The starting design is a 64-residue helical minibinder that rests its second and third helices against a DUF2493 domain-containing protein from Treponema.

Target sequence: MAKLLVCGSRSITDSAWIFSQIEQYISEKNLEMSSLVIIEGGAKGVDSVAGNWAQSHGVTVEVHNADWARYGRGAGIRRNEEMVAAADFVLVLWDGSSRGTKNDIDLCRRNFKTFKVVKKLS

Starting binder sequence: DSRLEEKKKAKRVIKKIKEIFAKSKGMSSDEVYQKIAELVQKENVSKSLMKIVGKLYEKWVAEQ

The predicted pose of the binder on its target:
């Protein structure tokens, strides 16, 4: 069962584009829809749209919400570390500037994950 | 003992990374990255060993 993390900038809200990037990466990696799990972080933008994509295609969603009560300001970083560790593949949809998404890219590199970064040209 | 097994894993992983570098002529940095990524996943490399792996890869990239 393959786990695909989809993460990205909150500024990216074009659902059709996000759906097309998810479908393209699934095809590129020859992932089986019937055994695929989408991991997303519960944020607005890319995260929410990825969850919507999964639901509309009968794909299991694994949502990792930040534990703000336990970790405070570090909760987002810890949640992102958890998601990257759990993922087999990572798709990053980036506006080119958001720091949260840059942190995800750095985590993927540091952990030698198989990942793809797509910058959205407006 | 888990500490002994972790030390054996570290030696094995570092040896295999050096073998990847030795066979890397004509490979892009992305291709070498992918071979390291496959090794890291197969060996279930710890966070501490991952830092060492990262330093080895960065050094190799700088030498290309």
């Amino acid at each position: 069962m393959a786990k695909l993390l989809v993460c990205g900038s909150r500024s990216i809200t074009d659902s059709a584009w996000i759906f097309s990037q998810i479908e393209q990466y699934i095809s590129e990696k020859n992932l089986e829809m019937s055994s695929l799990v989408i991991i997303e972080g519960g944020a607005k933008g890319v995260d929410s749209v990825a969850g919507n994509w999964a639901q509309s295609h009968g794909v299991t969603v694994e949502v990792h919400n930040a534990d703000w009560a336990r970790y405070g300001r570090g909760a987002g970083i810890r949640r992102n570390e958890e998601m990257v560790a759990a993922a087999d593949f990572v798709l990053v949809l980036w506006d080119g500037s958001s720091r949260g998404t840059k942190n995800d890219i750095d985590l993927c590199r540091r952990n030698f994950k198989t990942f793809k970064v797509v910058k959205k040209l407006s | 003992d888990s500490r002994l097994e972790e030390k054996k894993k570290a030696k094995r992983v570092i040896k295999k990374i050096k073998e990847i570098f030795a066979k890397s002529k004509g490979m892009s940095s992305d291709e070498v990255y992918q071979k390291i990524a496959e090794l890291v996943q197969k060996e279930n490399v710890s966070k501490s060993l991952m830092k060492i792996v990262g330093k080895l890869y960065e050094k190799w990239v700088a030498e290309q």

The interface centres on the target's Phe112, a loop residue surrounded by the binder's Tyr33, Ile36, Ala37 and Val40 from helix 2, and Val53 and Tyr57 from helix 3. Tyr33 also lies against the target's Arg109 and Phe115 and hydrogen-bonds to its backbone at Cys108 and Lys113. The binder's Met50 meets the target's Asn111.

Every structure and binding effect here is a prediction model's estimate, presumably sensible but never measured.

## Variant 1: positions 33, 47 and 54

What happens with alanine in place of the binder's Tyr33, glutamine in place of Lys47 and alanine in place of Gly54?

Prediction: The modelled interface deteriorates, and no reliable pose emerges. Lys47 and Gly54 only graze the target, so losing the well-connected Tyr33 ring is the likeliest cause, though it is not tested alone.

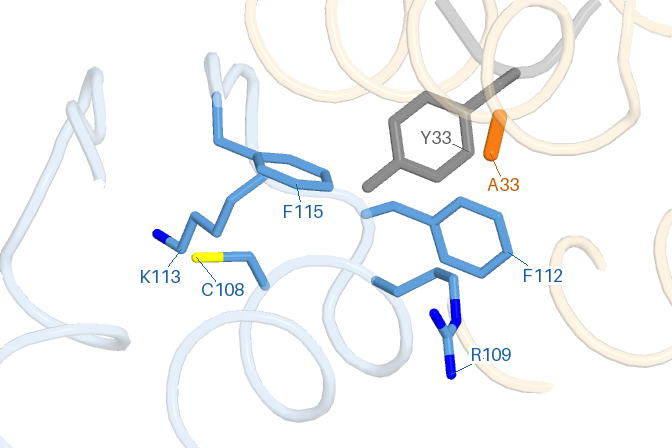
Alanine (orange) in place of Tyr33 (gray), with target residues including Arg109, Phe112 and Phe115 in blue. Each close-up shows one of several predicted models, with close polar atoms joined by dashes; the discussion ignores those that don't recur across predictions.

## Variant 2: positions 33 and 50

How does the binder fare with phenylalanine in place of both Tyr33 and Met50?

Prediction: Affinity is computed to be far lower, with the binder's placement uncertain. Position 33 loses its hydrogen-bonding hydroxyl, while a rigid ring replaces the flexible methionine beside the target's Asn111. This variant alone cannot separate the two effects.

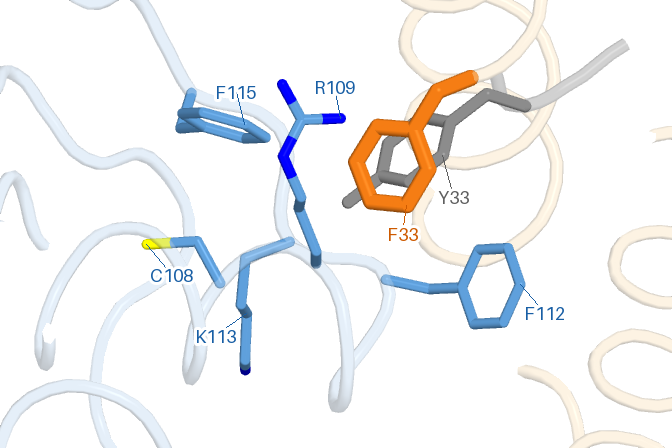
Phenylalanine in place of Tyr33, near the target's Cys108, Phe112 and Lys113.

## Variant 3: position 40

What does phenylalanine in place of Val40 do?

Prediction: The modelled interface deteriorates sharply. Valine already touches the target's Phe112, so a much larger side chain may crowd that ring, although there is no dependable pose to confirm it.

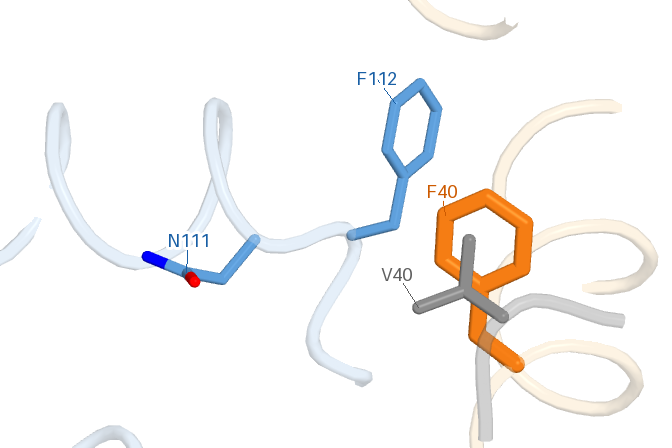
Phenylalanine in place of Val40, beside the target's Asn111 and Phe112.

## Variant 4: positions 34, 36 and 47

What about methionine in place of Gln34, phenylalanine in place of Ile36 and glutamine in place of Lys47?

Prediction: Expected affinity is about the same, so the starting design remains the current lead. Met34 gains contact with the target's Thr114, and Phe36 meets its Phe112 as isoleucine does. Position 47 trades a faint touch on the target's Glu81 for a hydrogen bond to its Asn111. The added contacts bring no evident benefit.

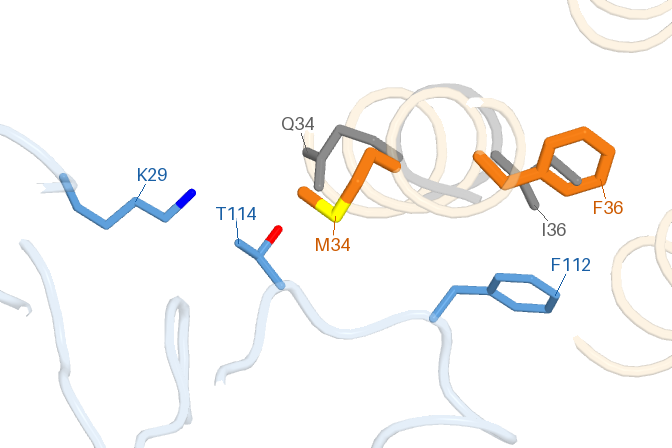
Phenylalanine in place of Ile36 and methionine in place of Gln34, with the target's Lys29, Phe112 and Thr114.

## Variant 5: positions 50 and 53

How does helix 3 respond to threonine in place of Met50 and leucine in place of Val53?

Prediction: Modelled affinity is much lower, and the binder finds no settled position. Threonine may be too short to reproduce methionine's contact with the target's Asn111, while leucine reshapes the surface facing its Phe112. Either could contribute.

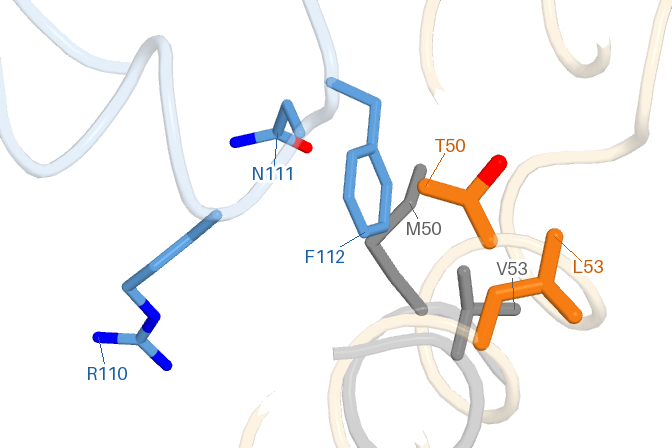
Threonine in place of Met50 and leucine in place of Val53, by the target's Arg110, Asn111 and Phe112.

## Variant 6: positions 34 and 50

What follows from valine in place of Gln34 and aspartate in place of Met50?

Prediction: The modelled interface deteriorates badly, leaving no trustworthy pose. Gln34 has no consistent partner in the current lead, so suspicion falls on position 50, where a short, charged side chain would be costly to bury against the target.

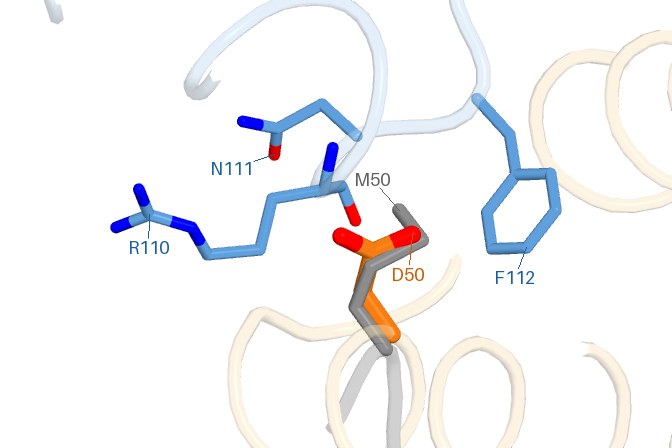
Aspartate in place of Met50, overlaid on the earlier design's pose beside the target's Arg110, Asn111 and Phe112.

## Variant 7: positions 34 and 37

What is the effect of asparagine in place of Gln34 and methionine in place of Ala37?

Prediction: Computed affinity is far lower, and the docking is unresolved. Alanine's small methyl group sits directly against the target's Phe112, where there is plausibly no room for methionine. The change at 34 may also play a part.

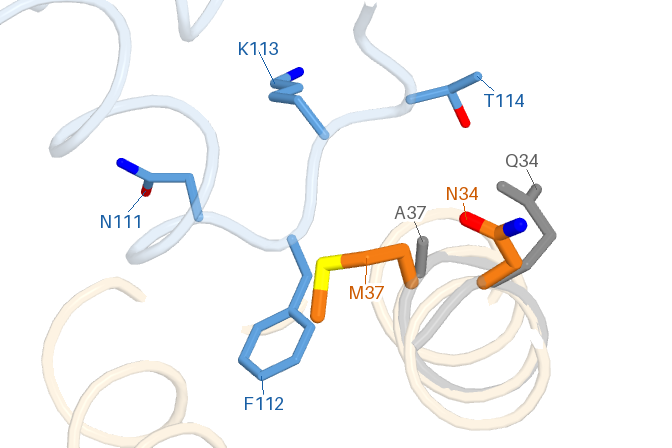
Methionine in place of Ala37 and asparagine in place of Gln34, along the target's Asn111 to Thr114.

## Variant 8: position 33

What does phenylalanine in place of Tyr33 do on its own?

Prediction: The modelled interface improves greatly, and this becomes the current lead. The hydrogen bonds to the target's backbone disappear, but the ring stays against its Arg109, Phe112 and Phe115. The binder's Met50 now reaches that same Phe112 too.

Perhaps the hydroxyl's bonds do not repay the cost of removing it from water, or the helices settle better without it. The result also implicates phenylalanine at 50 in variant 2's decline.

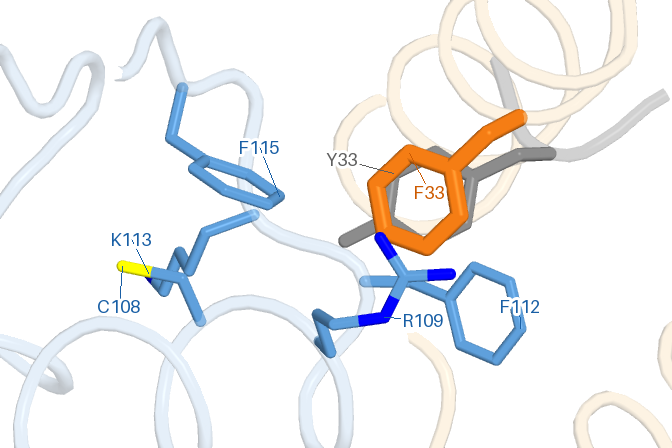
Phenylalanine in place of Tyr33, among the target's Cys108, Arg109, Phe112, Lys113 and Phe115.

## Variant 9: positions 36 and 53

What comes of valine in place of Ile36 and alanine in place of Val53?

Prediction: Expected affinity is much lower than the current lead's, with no convincing pose. Both original residues touch the target's Phe112, and trimming them together probably leaves its ring too loosely enclosed.

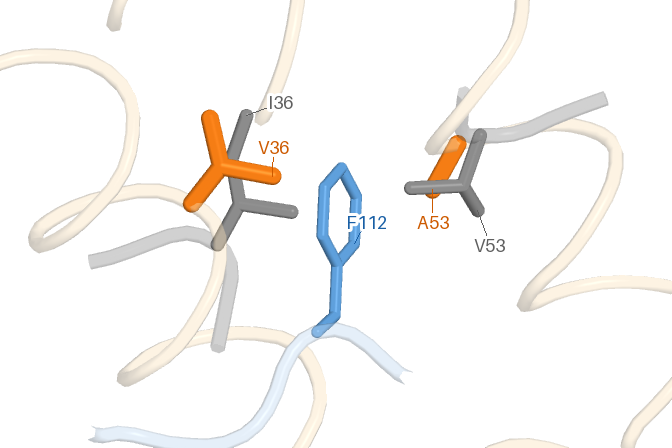
Valine in place of Ile36 and alanine in place of Val53, around the target's Phe112.

## Variant 10: positions 33, 36 and 37

How does helix 2 take tyrosine in place of Phe33, valine in place of Ile36 and leucine in place of Ala37?

Prediction: The modelled interface deteriorates severely and loses its defined arrangement. All three positions contact the target's Phe112 in the current lead. Restoring tyrosine undoes a favorable change, and leucine may add crowding where alanine fits.

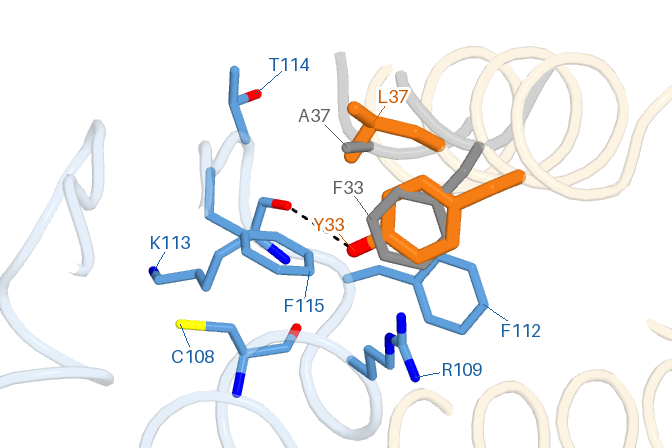
Tyrosine in place of Phe33 and leucine in place of Ala37, near the target's Arg109, Phe112 and Phe115.

## Variant 11: positions 36 and 57

What happens with leucine in place of Ile36 and arginine in place of Tyr57?

Prediction: Affinity comes out far lower in the model, which cannot place the binder reliably. Both original side chains lie against the target's Phe112. Exchanging an aromatic neighbour for a charged one may spoil that pocket, as might leucine's different branching.

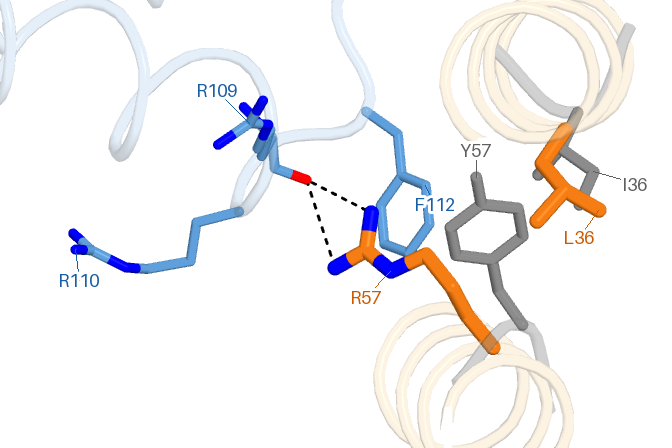
Arginine in place of Tyr57 and leucine in place of Ile36, with the target's Arg109, Arg110 and Phe112.

## Variant 12: positions 37 and 57

What about leucine in place of Ala37 with phenylalanine in place of Tyr57?

Prediction: There is a large deterioration in the modelled interface, and the pose is uncertain. Position 57 keeps a ring to offer the target's Phe112, making bulk at 37 the stronger suspect, though the lost hydroxyl could matter too.

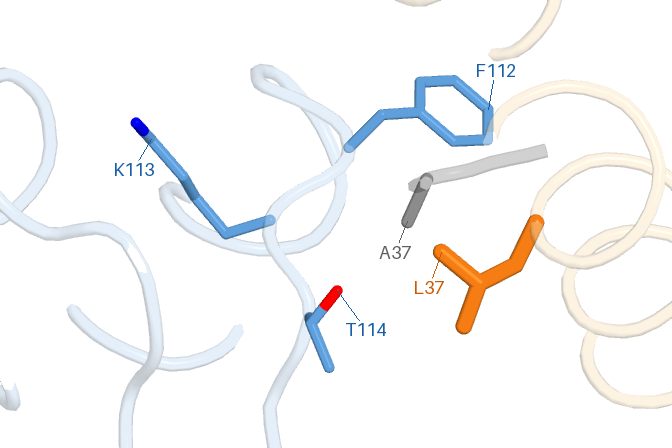
Leucine in place of Ala37, beside the target's Phe112, Lys113 and Thr114.

## Variant 13: positions 34 and 54

What results from glutamate in place of Gln34 and phenylalanine in place of Gly54?

Prediction: Computed affinity is higher, and both changes join the current lead. Where glycine only brushes the target's Phe112, the new ring lies against its Arg109, Arg110 and Phe112. Gln34, which by now hydrogen-bonds to the target's Thr114, gives way to a glutamate that merely skims that residue and the target's Lys29.

The ring probably supplies the gain, since aromatic faces suit both arginine and phenylalanine, but neither change is tested alone.

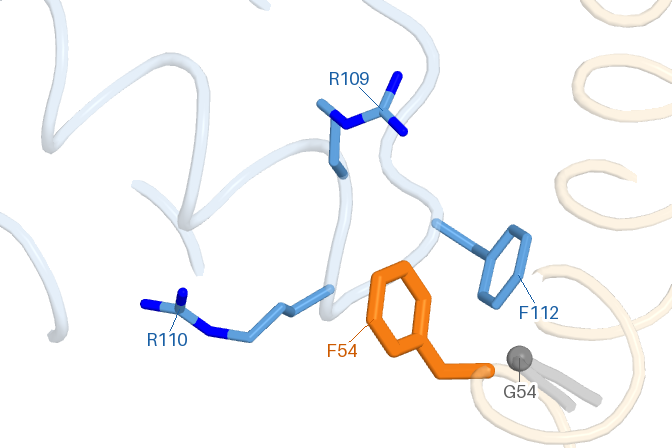
Phenylalanine in place of Gly54, with the target's Arg109, Arg110 and Phe112.

## Variant 14: positions 33, 37 and 54

How does the design fare with tryptophan in place of Phe33, glycine in place of Ala37 and arginine in place of Phe54?

Prediction: The modelled interface deteriorates steeply, with no clear pose. Three contacts with the target's Phe112 are altered at once. Tryptophan may be too large, glycine can loosen a helix, and arginine brings positive charge toward the target's Arg109 and Arg110.

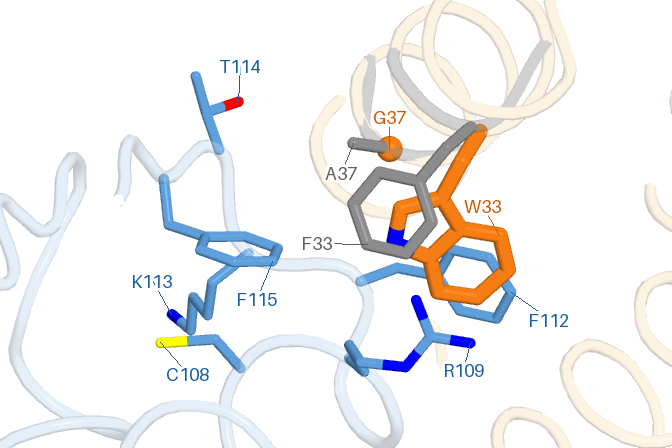
Tryptophan in place of Phe33 and glycine in place of Ala37, overlaid on the earlier design's pose near the target's Arg109, Phe112 and Phe115.

## Variant 15: positions 34, 36 and 41

What is the effect of lysine in place of Glu34, threonine in place of Ile36 and arginine in place of Gln41?

Prediction: Expected affinity holds roughly level, and the changes are not kept. Thr36 preserves the contact with the target's Phe112, suggesting some tolerance here. Lys34 loses glutamate's faint contacts, while position 41 goes from grazing the target's Asp88 to grazing its Thr114.

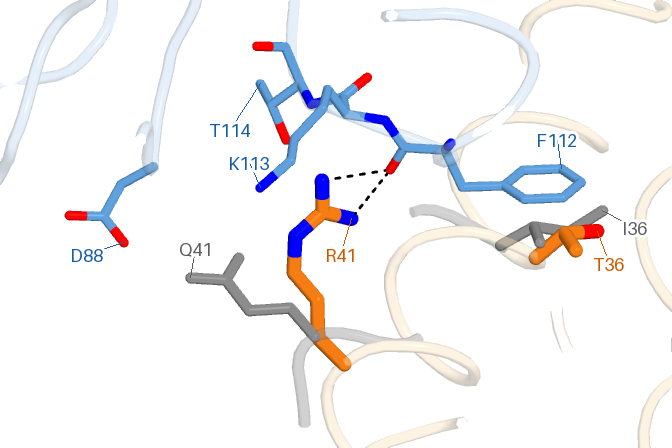
Threonine in place of Ile36 and arginine in place of Gln41, with the target's Asp88, Phe112 and Thr114.

## Variant 16: positions 33, 41 and 53

What follows from histidine in place of Phe33, lysine in place of Gln41 and leucine in place of Val53?

Prediction: The modelled interface improves, making this the current lead. His33 keeps the ring contacts with the target's Arg109, Phe112 and Phe115 and adds a hydrogen bond to that arginine's backbone. Lys41 turns a glancing contact with the target's Asp88 into a salt bridge. Leu53 touches the target's Phe112 less than valine does, so the new polar contacts seem the likelier explanation, though their shares are unknown.

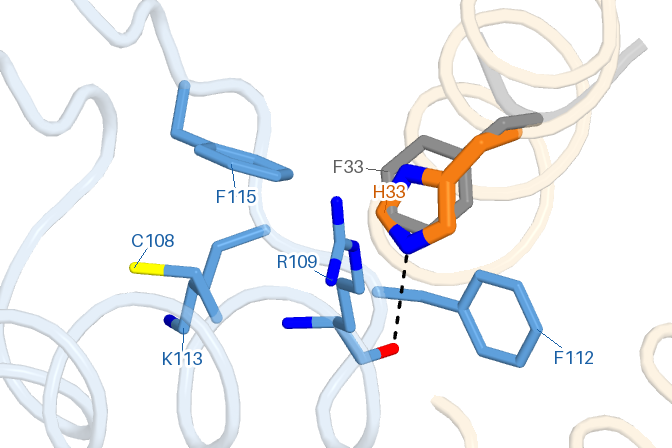
Histidine in place of Phe33, among the target's Arg109, Phe112 and Phe115.

## Variant 17: position 63

Does alanine in place of Glu63 make a difference?

Prediction: Computed affinity is essentially unchanged, and the current lead stands. Near the end of helix 3, neither side chain makes lasting contact with the target.

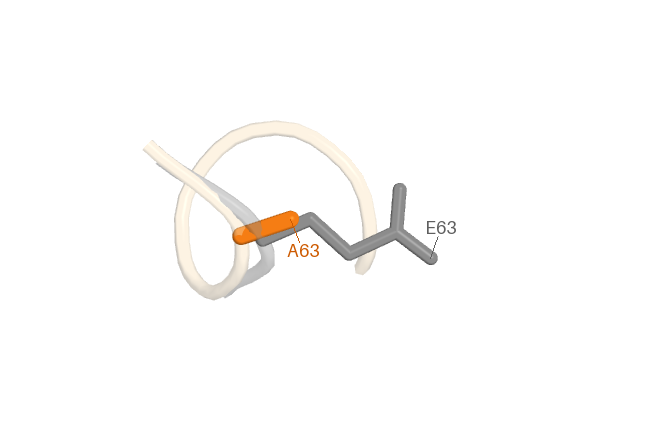
Alanine in place of Glu63, with no target residue close enough to draw.

## Variant 18: position 48

What does alanine in place of Ser48 do?

Prediction: The modelled interface stays much as it is, so serine remains. Alanine generally favors helices, but neither residue engages the target from this spot on helix 3.

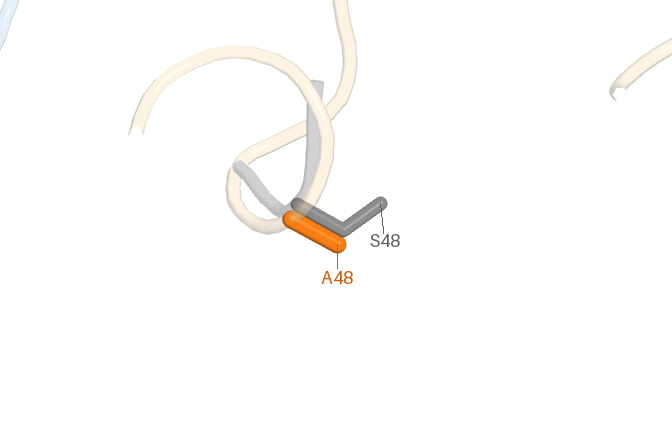
Alanine in place of Ser48, with no target residue nearby to show.

## Variant 19: positions 8, 51 and 58

What comes of valine in place of Lys8, alanine in place of Lys51 and threonine in place of Glu58?

Prediction: Expected affinity barely moves, and the current lead is retained. Position 8 on helix 1 and positions 51 and 58 on helix 3 lack a steady target partner before and after.

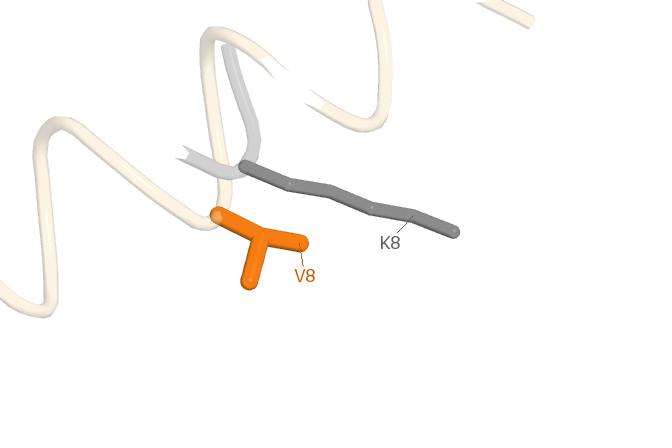
Valine in place of Lys8, too far from the target for any of its residues to appear.

## What this target wants

The best design overall is variant 16, with far higher predicted affinity than the start: DSRLEEKKKAKRVIKKIKEIFAKSKGMSSDEVHEKIAELVKKENVSKSLMKILFKLYEKWVAEQ

It carries histidine in place of Tyr33, glutamate in place of Gln34, lysine in place of Gln41, leucine in place of Val53 and phenylalanine in place of Gly54. Its interface is confidently modelled, and Glu34 now forms a salt bridge with the target's Lys29.

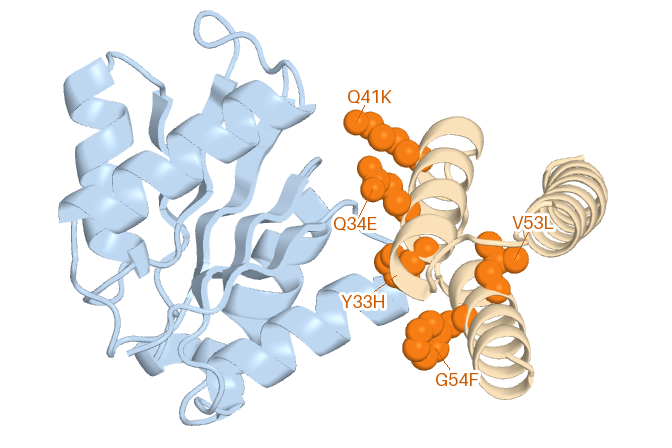
The whole final complex, with the target pale blue, the binder pale orange and side chains that differ from the start as orange spheres.

The predictions favor a snug, largely hydrophobic pocket for the target's Phe112. On the binder, that means compact Ala37 and Val40, flexible Met50 and aromatic Tyr57, with a ring at 54 that also covers the target's Arg109 and Arg110. Ile36 belongs to this pocket too, but can give way to phenylalanine or threonine in some combinations.

At binder position 33, they favor a modest ring: phenylalanine does far better than tyrosine, and histidine features in the best combination. Around this core, the best model pairs an acid at 34 with the target's Lys29 and a lysine at 41 with its Asp88, although neither pairing is tested alone.

The predictions argue against enlarging binder positions 37 or 40, replacing Met50, shrinking 36 and 53 together, or putting arginine at 54 or 57. Only the warning about position 40 rests on a single change, and the others are inferred from combinations. The changes tried away from the interface offer no predicted gain.